# Tuning an antibody against a helicase-associated domain, swap by swap

The target, a helicase associated domain-containing protein from Glutamicibacter nicotianae: MAYRPRQRELDERWSERFEALREFVAESGQFPRYRTYTSETEHSLGIWLHNQHQRRTEGKLAAWRRDALDHEFAGWRGYS

The starting antibody Fv, heavy and light variable domains: VH: EVQLQQSGAEIVRSGASVKLSCAASGFRIFLSPIHWVKQRPEQGLEWIGWIIPAMGKTAYAPKFQGKATMTADTSSNTAYLQLSRLTSEDTAVYFCNGQKMSSSPPFEDYWGQGTTLTVSS VL: DVLMTQTPLSLPVSLGDQASISCRSSQSLVSDEGNNYLEWYLQKPGQSPKLLIYKGSNRYSGVPDRFSGSGSGTDFTLKISRVEAEDLGVYYCFQDYTDVATFGGGTKLEIK

Co-folded model of the target and the binder:
């Protein structure tokens, strides 16, 4: 199946958010929280991570995205 | 401090194979395409292919199907280009290219320094 | 494969001249969302290529504003408003709209 420009743009945006998560965890030592957040950056990343967790439990998270999160963030599947 | 460091020059006999490397520092290679590009002496740029390690996806130019094999090792943050059944036409400089995704600027574009391959008869 | 045709093959200039380089593709490079998947690169002798323009018209970070890209679909142009010595080298257009990406044949910008 061809790797269309629209899908590539979506994957690039996902990768940007993933990199922002890496930076946040490296700086703060914890996953971002969407309910008890202390900044807009934390809130936005917390919502994003929560959505990845939801999509994973529903079987809708692409395998490569799930594997990327599993590879870089031990315990991300249990954090909410 | 971000860079793509390519392996050193190679002189290899016709008919052999060679594996060239492209090691990234300052960003992770496994989420974005790594491109390989060939340039023969006094010639233009030829696109070989791309690899996206996280997705297990590759694409090759038709000319390089069966000639080139791209792989990556995410634990060492290194991409590889293997060239088989070498001939004098494979004598060239080989470049790798990758991008670091970010929010501002939206990306940073990086090239390795090139690896000179000479195929001797 | 998408064929990328650059003209001219060689472009002799005097310093301070305006230069114009054409790139034509055998198929449209514009997405449904209006993005042109065309890039321009400069390669100076003995160096790796360097990105100048992405998505047809966006200047890459750090590229002087005398460089501009234009065009859409199948016809693209790179302009240099006032050529400087550091601009000499070979210019390539590049498409990655399709899975199989393609470089143009190159345009050598050189002193008259």
């Amino acid at each position: 199946m061809a790797y269309r420009p629209r899908q590539r743009e979506l994957d690039e945006r996902w990768s940007e958010r993933f990199e922002a998560l890496r930076e946040f965890v490296a700086e703060s030592g914890q996953f971002p929280r969407y309910r008890t957040y202390t900044s807009e950056t934390e809130h936005s990343l917390g919502i994003w991570l929560h959505n990845q967790h939801q999509r994973r439990t529903e079987g809708k998270l692409a395998a490569w995205r799930r594997d990327a999160l599993d590879h870089e963030f031990a315990g991300w599947r249990g954090y909410s | 401090e971000v860079q793509l460091q390519q392996s050193g020059a190679e002189i290899v006999r016709s008919g052999a194979s060679v594996k060239l490397s492209c090691a990234a520092s300052g960003f992770r290679i496994f989420l974005s395409p790594i491109h390989w590009v060939k340039q023969r002496p006094e010639q233009g740029l030829e696109w070989i292919g791309w690899i996206i390690p996280a997705m297990g996806k590759t694409a090759y130019a038709p000319k390089f199907q069966g000639k080139a094999t791209m792989t990556a090792d995410t634990s060492s943050n290194t991409a590889y280009l293997q060239l088989s059944r070498l001939t004098s036409e494979d004598t060239a400089v080989y470049f790798c290219n990758g991008q670091k995704m970010s929010s501002s600027p939206p990306f940073e574009d990086y090239w390795g320094q090139g690896t000179t391959l000479t195929v001797s008869s | 494969d998408v064929l990328m045709t650059q003209t001219p093959l060689s472009l002799p200039v005097s310093l301070g001249d305006q230069a114009s380089i054409s790139c034509r593709s055998s198929q449209s490079l514009v997405s449904d969302e209006g993005n042109n998947y065309l890039e321009w690169y400069l390669q100076k002798p003995g160096q790796s290529p360097k990105l100048l323009i992405y998505k047809g018209s966006n200047r890459y970070s750090g590229v002087p504003d005398r460089f501009s890209g234009s065009g859409s679909g199948t016809d693209f142009t790179l302009k240099i408003s006032r050529v400087e010595a550091e601009d000499l080298g070979v210019y390539y257009c590049f498409q990655d709209y399709t899975d199989v990406a393609t470089f143009g044949g190159g345009t050598k910008l050189e002193i008259k």

The site spans the target's opening loop (M1 to R4), a charge-rich helical stretch (P5 to R22), and helical residues W64, A68 and E72. Binder residues are labelled heavy or light and numbered sequentially along each chain.

Nothing here is measured in a lab: every structure is modelled, and every effect is called from a computed assessment of the interface. Each trial modifies the best design so far, called the reference.

## Trial 1: heavy S102T

Problem: Heavy S102, in CDR-H3, grazes target E16. What happens to binding with S102T?

Solution: Predicted binding increases, making this the reference. Threonine keeps the hydroxyl and adds a methyl, but only brushes target R13 and E16, so the contacts explain little.

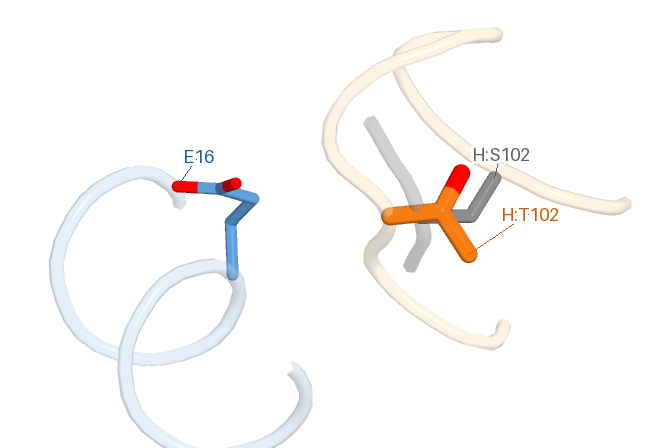
Heavy S102T near target E16, with the old side chain gray, the new one orange and target residues blue. In every panel, a dashed line is a polar contact in that particular model; a bond that most other predictions lack is treated as absent in the text.

## Trial 2: heavy S32A

Problem: Heavy S32, in CDR-H1, has no stable contact with the target. Does S32A push affinity up or down?

Solution: Down, in the prediction. Alanine makes no lasting contact either, but heavy M101 trades target E12 for E19, and heavy S103 stops packing against target E16. The lost hydroxyl may help position the loops.

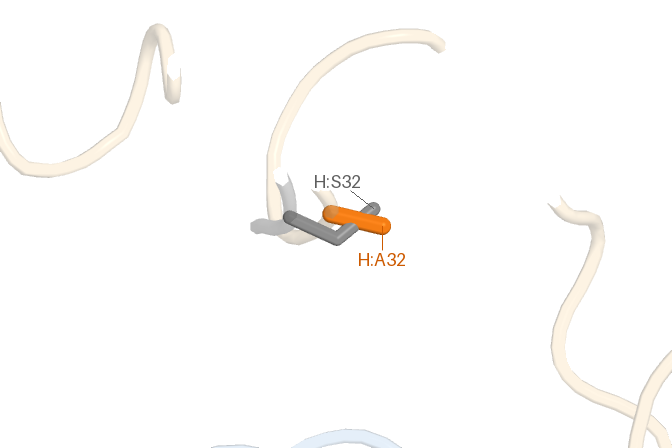
Heavy S32A, with no target residue close enough to draw.

## Trial 3: light Y37N

Problem: Light Y37, in CDR-L1, lies against target P5, R8 and E9 and hydrogen-bonds to E9. Is Y37N harmful or helpful?

Solution: Very harmful, the model suggests, and the complex can no longer be placed reliably. Asparagine can hydrogen-bond, but probably lacks the reach and broad surface of tyrosine.

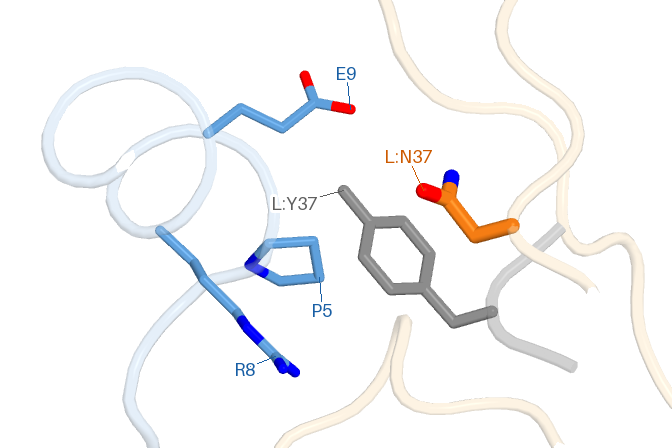
Light Y37N with target P5, R8 and E9.

## Trial 4: heavy F30I and light Y97V

Problem: Heavy F30 rests on target A68. Light Y97 covers target P5 and makes a backbone hydrogen bond with target R8. How does binding respond to heavy F30I/light Y97V?

Solution: Predicted binding falls sharply, leaving no trustworthy pose. Both swaps replace rings with smaller, branched side chains that may pack less well, but their effects cannot be separated.

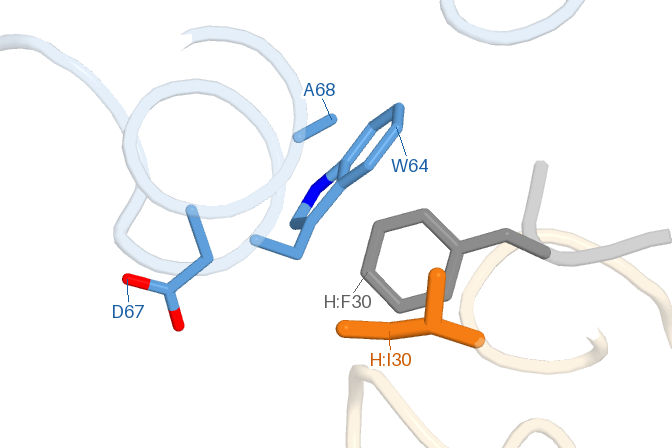
Heavy F30I with target W64, D67 and A68.

## Trial 5: heavy F30W

Problem: Heavy F30, in CDR-H1, contacts target A68. Does F30W raise or lower affinity?

Solution: It lowers the expected affinity, and the pose becomes uncertain. Being aromatic is evidently not enough: tryptophan may be too bulky against this helix.

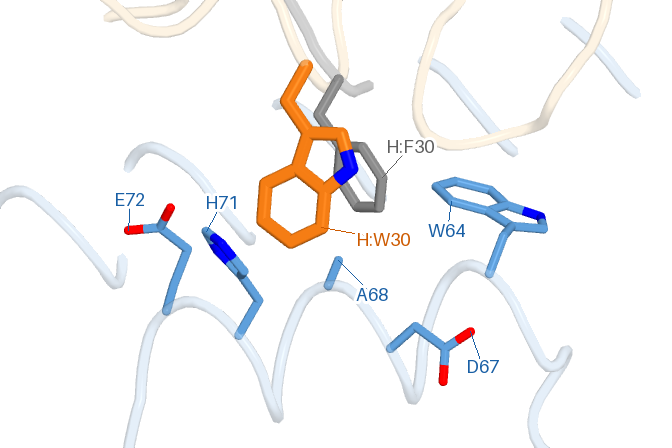
Heavy F30W with target W64, D67, A68, H71 and E72.

## Trial 6: heavy M101N

Problem: Heavy M101, in CDR-H3, lies along target E12, S15 and E16. Does M101N hurt or help?

Solution: It is predicted to hurt, and no dependable pose emerges. Even polar target residues offer carbon atoms to pack against, which long, flexible methionine probably covers better than asparagine.

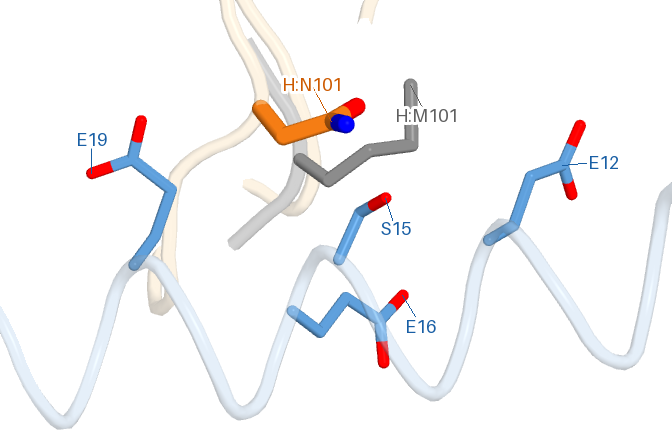
Heavy M101N with target E12, S15, E16 and E19.

## Trial 7: heavy P33M

Problem: Heavy P33, in CDR-H1, makes no persistent target contact. What does P33M do to binding?

Solution: Predicted binding rises greatly, and this becomes the reference. Methionine reaches target R8, plausibly filling space that proline leaves empty. CDR-H3 also resettles: heavy M101 trades target S15 for D11, and heavy S103 packs against target E12 and R13.

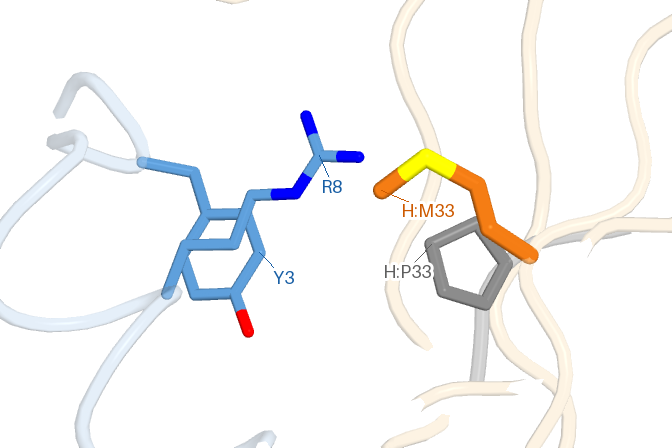
Heavy P33M with target Y3 and R8.

## Trial 8: heavy R28I

Problem: Heavy R28, in CDR-H1, forms a salt bridge with target E72 and leans on the similarly charged target R22. Which way does R28I move affinity?

Solution: Down, by prediction. Isoleucine only skims target R22, the salt bridge disappears, and CDR-H3 loses packing. Arginine's reach and attraction to E72 seem to outweigh the nearby repulsion.

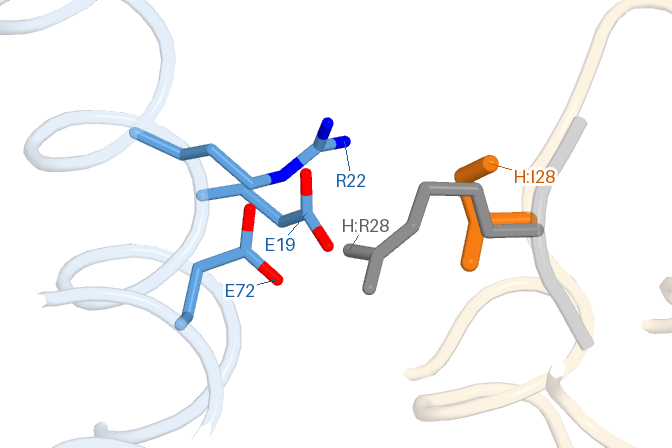
Heavy R28I with target E19, R22 and E72.

## Trial 9: heavy M55F

Problem: Heavy M55, in CDR-H2, nestles against target Y3 and W64. Is M55F harmful or helpful?

Solution: Strongly harmful in the model, which finds no convincing pose. Methionine can bend to fit both aromatic neighbours, whereas a rigid ring probably cannot.

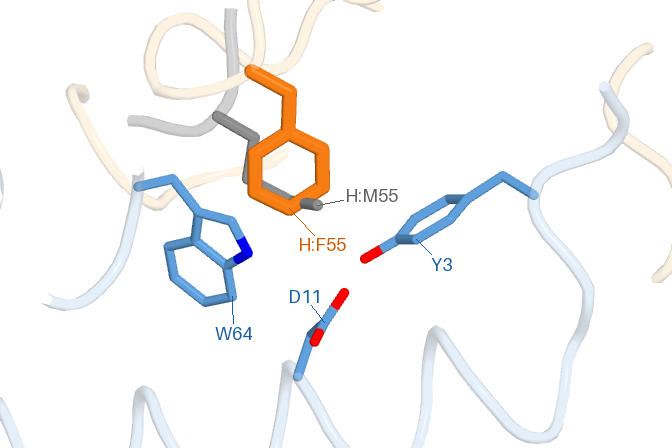
Heavy M55F with target Y3, D11 and W64.

## Trial 10: heavy S103R

Problem: Heavy S103, in CDR-H3, touches target E12 and R13 and hydrogen-bonds to target E16. What happens to binding with S103R?

Solution: Predicted binding stays about level, so the reference stands. Arginine keeps the packing, has a backbone hydrogen bond with target E16 and gains a salt bridge with target E9. Its charge also sits near target R13, which may cancel the benefit.

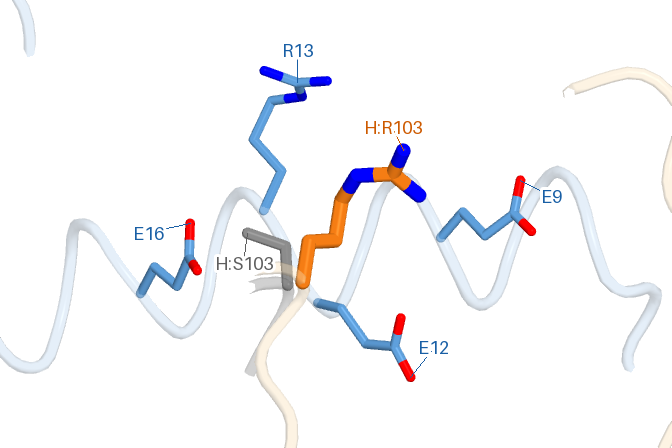
Heavy S103R with target E9, E12, R13 and E16.

## Trial 11: heavy A54L

Problem: Heavy A54, in CDR-H2, sits against target W64. Does A54L push affinity up or down?

Solution: Far down, according to the model. Leucine still meets target W64, but heavy L31 loses target S15 and W64, and new CDR-H3 hydrogen bonds fail to compensate. The extra bulk seems to displace a useful neighbour.

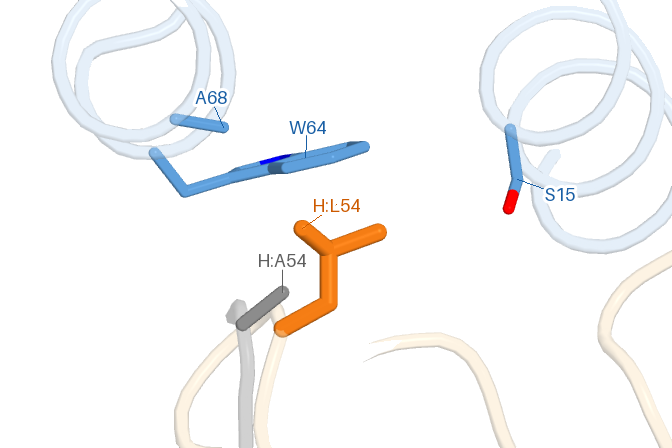
Heavy A54L with target S15, W64 and A68.

## Trial 12: heavy M33L/A54L

Problem: Heavy M33 packs against target R8, and heavy A54 against target W64. Does M33L/A54L hurt or help?

Solution: It is predicted to hurt badly. Heavy L33 hardly reaches target R8, while heavy L54 takes the target S15 and W64 contacts that heavy L31 loses. A54L alone already causes a large drop, so the effect of M33L remains unclear.

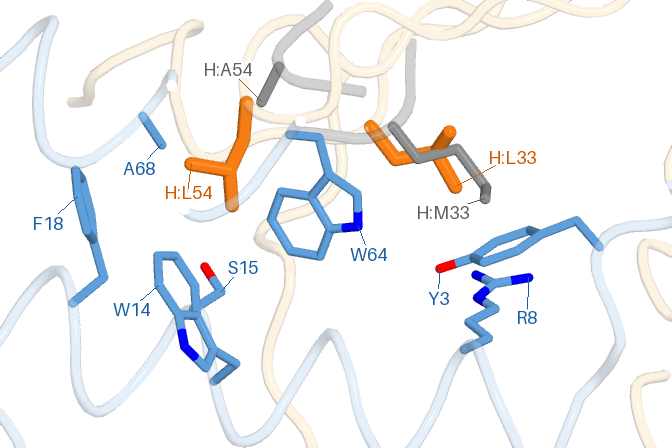
Heavy M33L/A54L with target Y3, R8, W14, S15, F18, W64 and A68.

## Trial 13: heavy L31F

Problem: Heavy L31, in CDR-H1, tucks against target S15, F18 and W64. How does binding respond to L31F?

Solution: Predicted binding decreases. The ring adds target W14, E19 and A68 to its contacts, but heavy F30 loses A68 and CDR-H3 loses packing on target D11 and E12. One residue's wider footprint apparently comes at the expense of others.

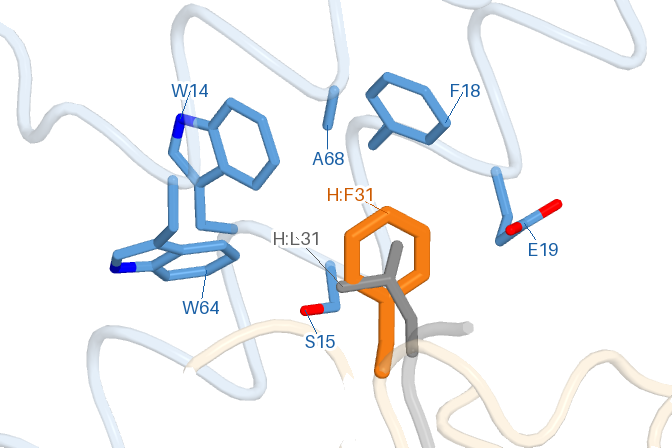
Heavy L31F with target W14, S15, F18, E19, W64 and A68.

## Trial 14: heavy S103L

Problem: Heavy S103 packs against target E12 and R13 and hydrogen-bonds to target E16. Does S103L raise or lower affinity?

Solution: It lowers computed affinity steeply. Leucine ends up farther along the helix, against target E16 and A20, without the hydrogen bond. Since serine and arginine both suit this charged patch, the position probably needs polarity more than a particular size.

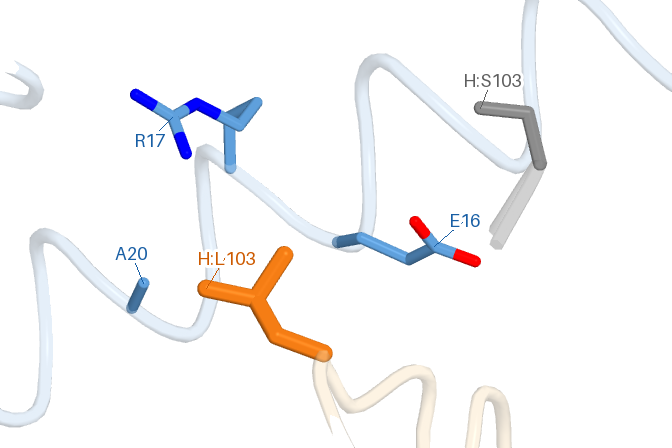
Heavy S103L with target E16, R17 and A20, the old binder laid onto the new pose.

## Trial 15: light D32Y

Problem: Light D32, in CDR-L1, has no regular contact with the target. Is D32Y harmful or helpful?

Solution: Very harmful, the prediction says. Tyrosine just grazes target R6 and light E33 gains a salt bridge with target R13, while heavy R28, L31 and M33 all lose packing. The binder may shift as a whole, though the contacts do not show why.

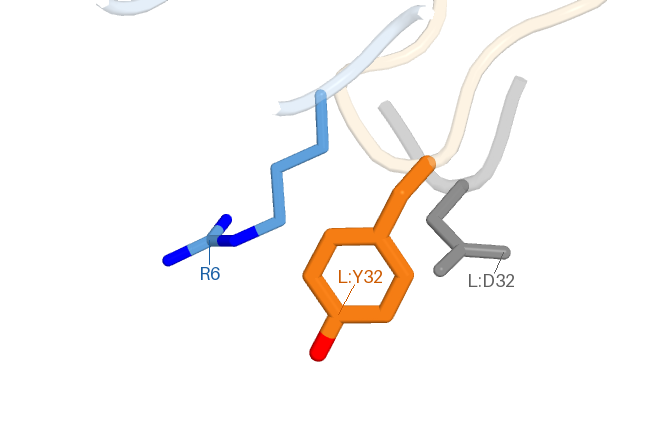
Light D32Y with target R6.

## Trial 16: heavy R28K/S104N

Problem: Heavy R28 rests on target R22 and pairs with target E72, while heavy S104 hydrogen-bonds to target E16. What does R28K/S104N do to binding?

Solution: Predicted binding drops a long way. Lysine scarcely meets target E72, asparagine finds no steady partner, and heavy L31, M33 and M101 lose packing. Both swaps look conservative yet lose a polar link, and either could be responsible.

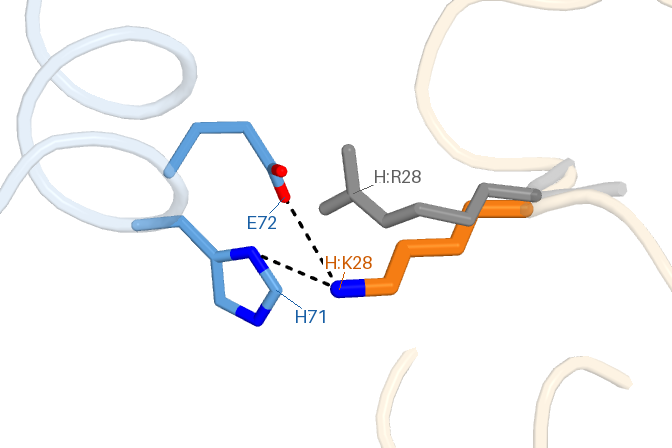
Heavy R28K with target H71 and E72, the old binder laid onto the new pose.

## Trial 17: heavy M33F and light T98D

Problem: Heavy M33 contacts target R8, while light T98, in CDR-L3, has no consistent target partner. Which way does heavy M33F/light T98D move affinity?

Solution: Up, by prediction, and the pair joins the reference. Phenylalanine packs against target Y3 as well as R8, and aspartate forms a salt bridge with target R4, although light E33 loses its bridge to target R6. Broader packing and the new charge pair could each contribute, but neither is tested alone.

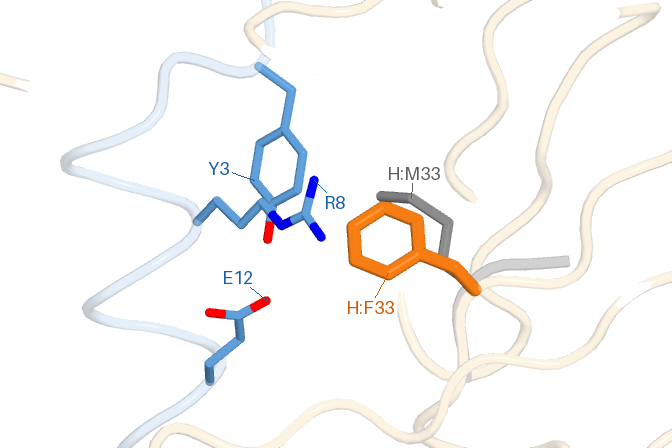
Heavy M33F with target Y3, R8 and E12.

## Trial 18: light D99N

Problem: Light D99, in CDR-L3, touches target A2 and Y3 and hydrogen-bonds to the Y3 backbone. Does D99N hurt or help?

Solution: Neither, the model suggests, so the reference keeps aspartate. Asparagine stops packing against target Y3 but retains the A2 contact and the hydrogen bond. The negative charge appears dispensable here.

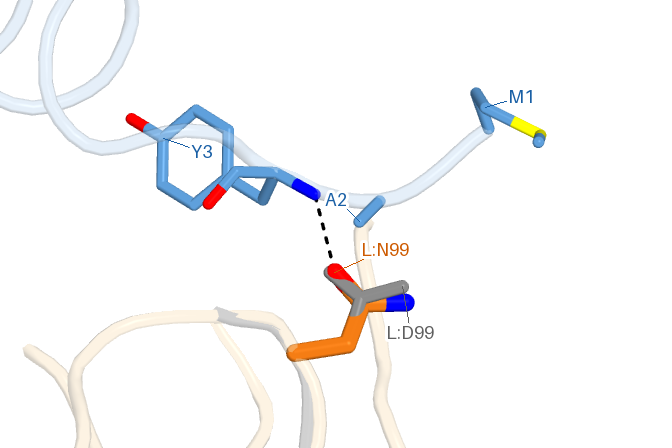
Light D99N with target M1, A2 and Y3.

## What this target wants

The best design comes from trial 17 and carries heavy P33F/S102T and light T98D. Its modelled interface is confident, and its predicted binding is far better than the starting design's.

Its sequence: VH: EVQLQQSGAEIVRSGASVKLSCAASGFRIFLSFIHWVKQRPEQGLEWIGWIIPAMGKTAYAPKFQGKATMTADTSSNTAYLQLSRLTSEDTAVYFCNGQKMTSSPPFEDYWGQGTTLTVSS VL: DVLMTQTPLSLPVSLGDQASISCRSSQSLVSDEGNNYLEWYLQKPGQSPKLLIYKGSNRYSGVPDRFSGSGSGTDFTLKISRVEAEDLGVYYCFQDYDDVATFGGGTKLEIK

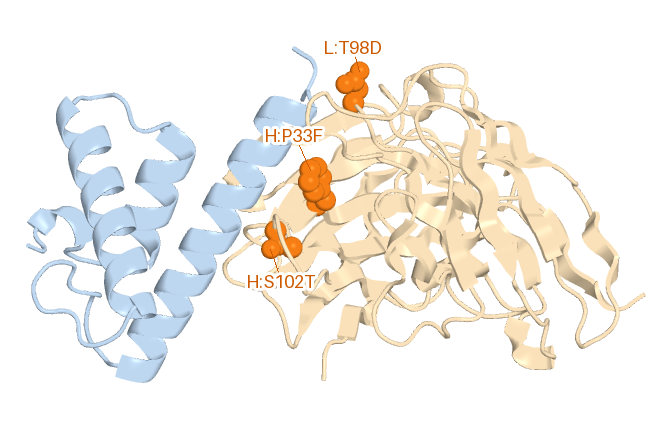
The final complex, with the target pale blue, the binder pale orange and side chains that differ from the start as orange spheres.

The predictions favor a long or aromatic nonpolar side chain at heavy 33, reaching target R8: methionine, or phenylalanine as tested alongside light D98, which pairs with target R4. Around target Y3, F18, W64 and A68, they favor the existing fit of heavy F30, L31, A54 and M55. Heavy W50, I52 and K57 also pack against Y3, but remain untested.

Along the charged helix, the predictions favor light Y37 for packing and hydrogen bonding at target E9, and methionine at heavy 101, threonine at heavy 102 and a polar residue at heavy 103. Arginine is favored at heavy 28, facing target E72. Light 99 accepts aspartate or asparagine, both of which bond to the target Y3 backbone.

The modelled results argue against extra bulk at heavy 30, 31, 54 and 55, shortening light Y37 or heavy M101, and a greasy side chain at heavy 103. They also urge care with residues that seem idle: swaps at heavy S32 and light D32 both weaken predicted binding, though neither residue steadily touches the target.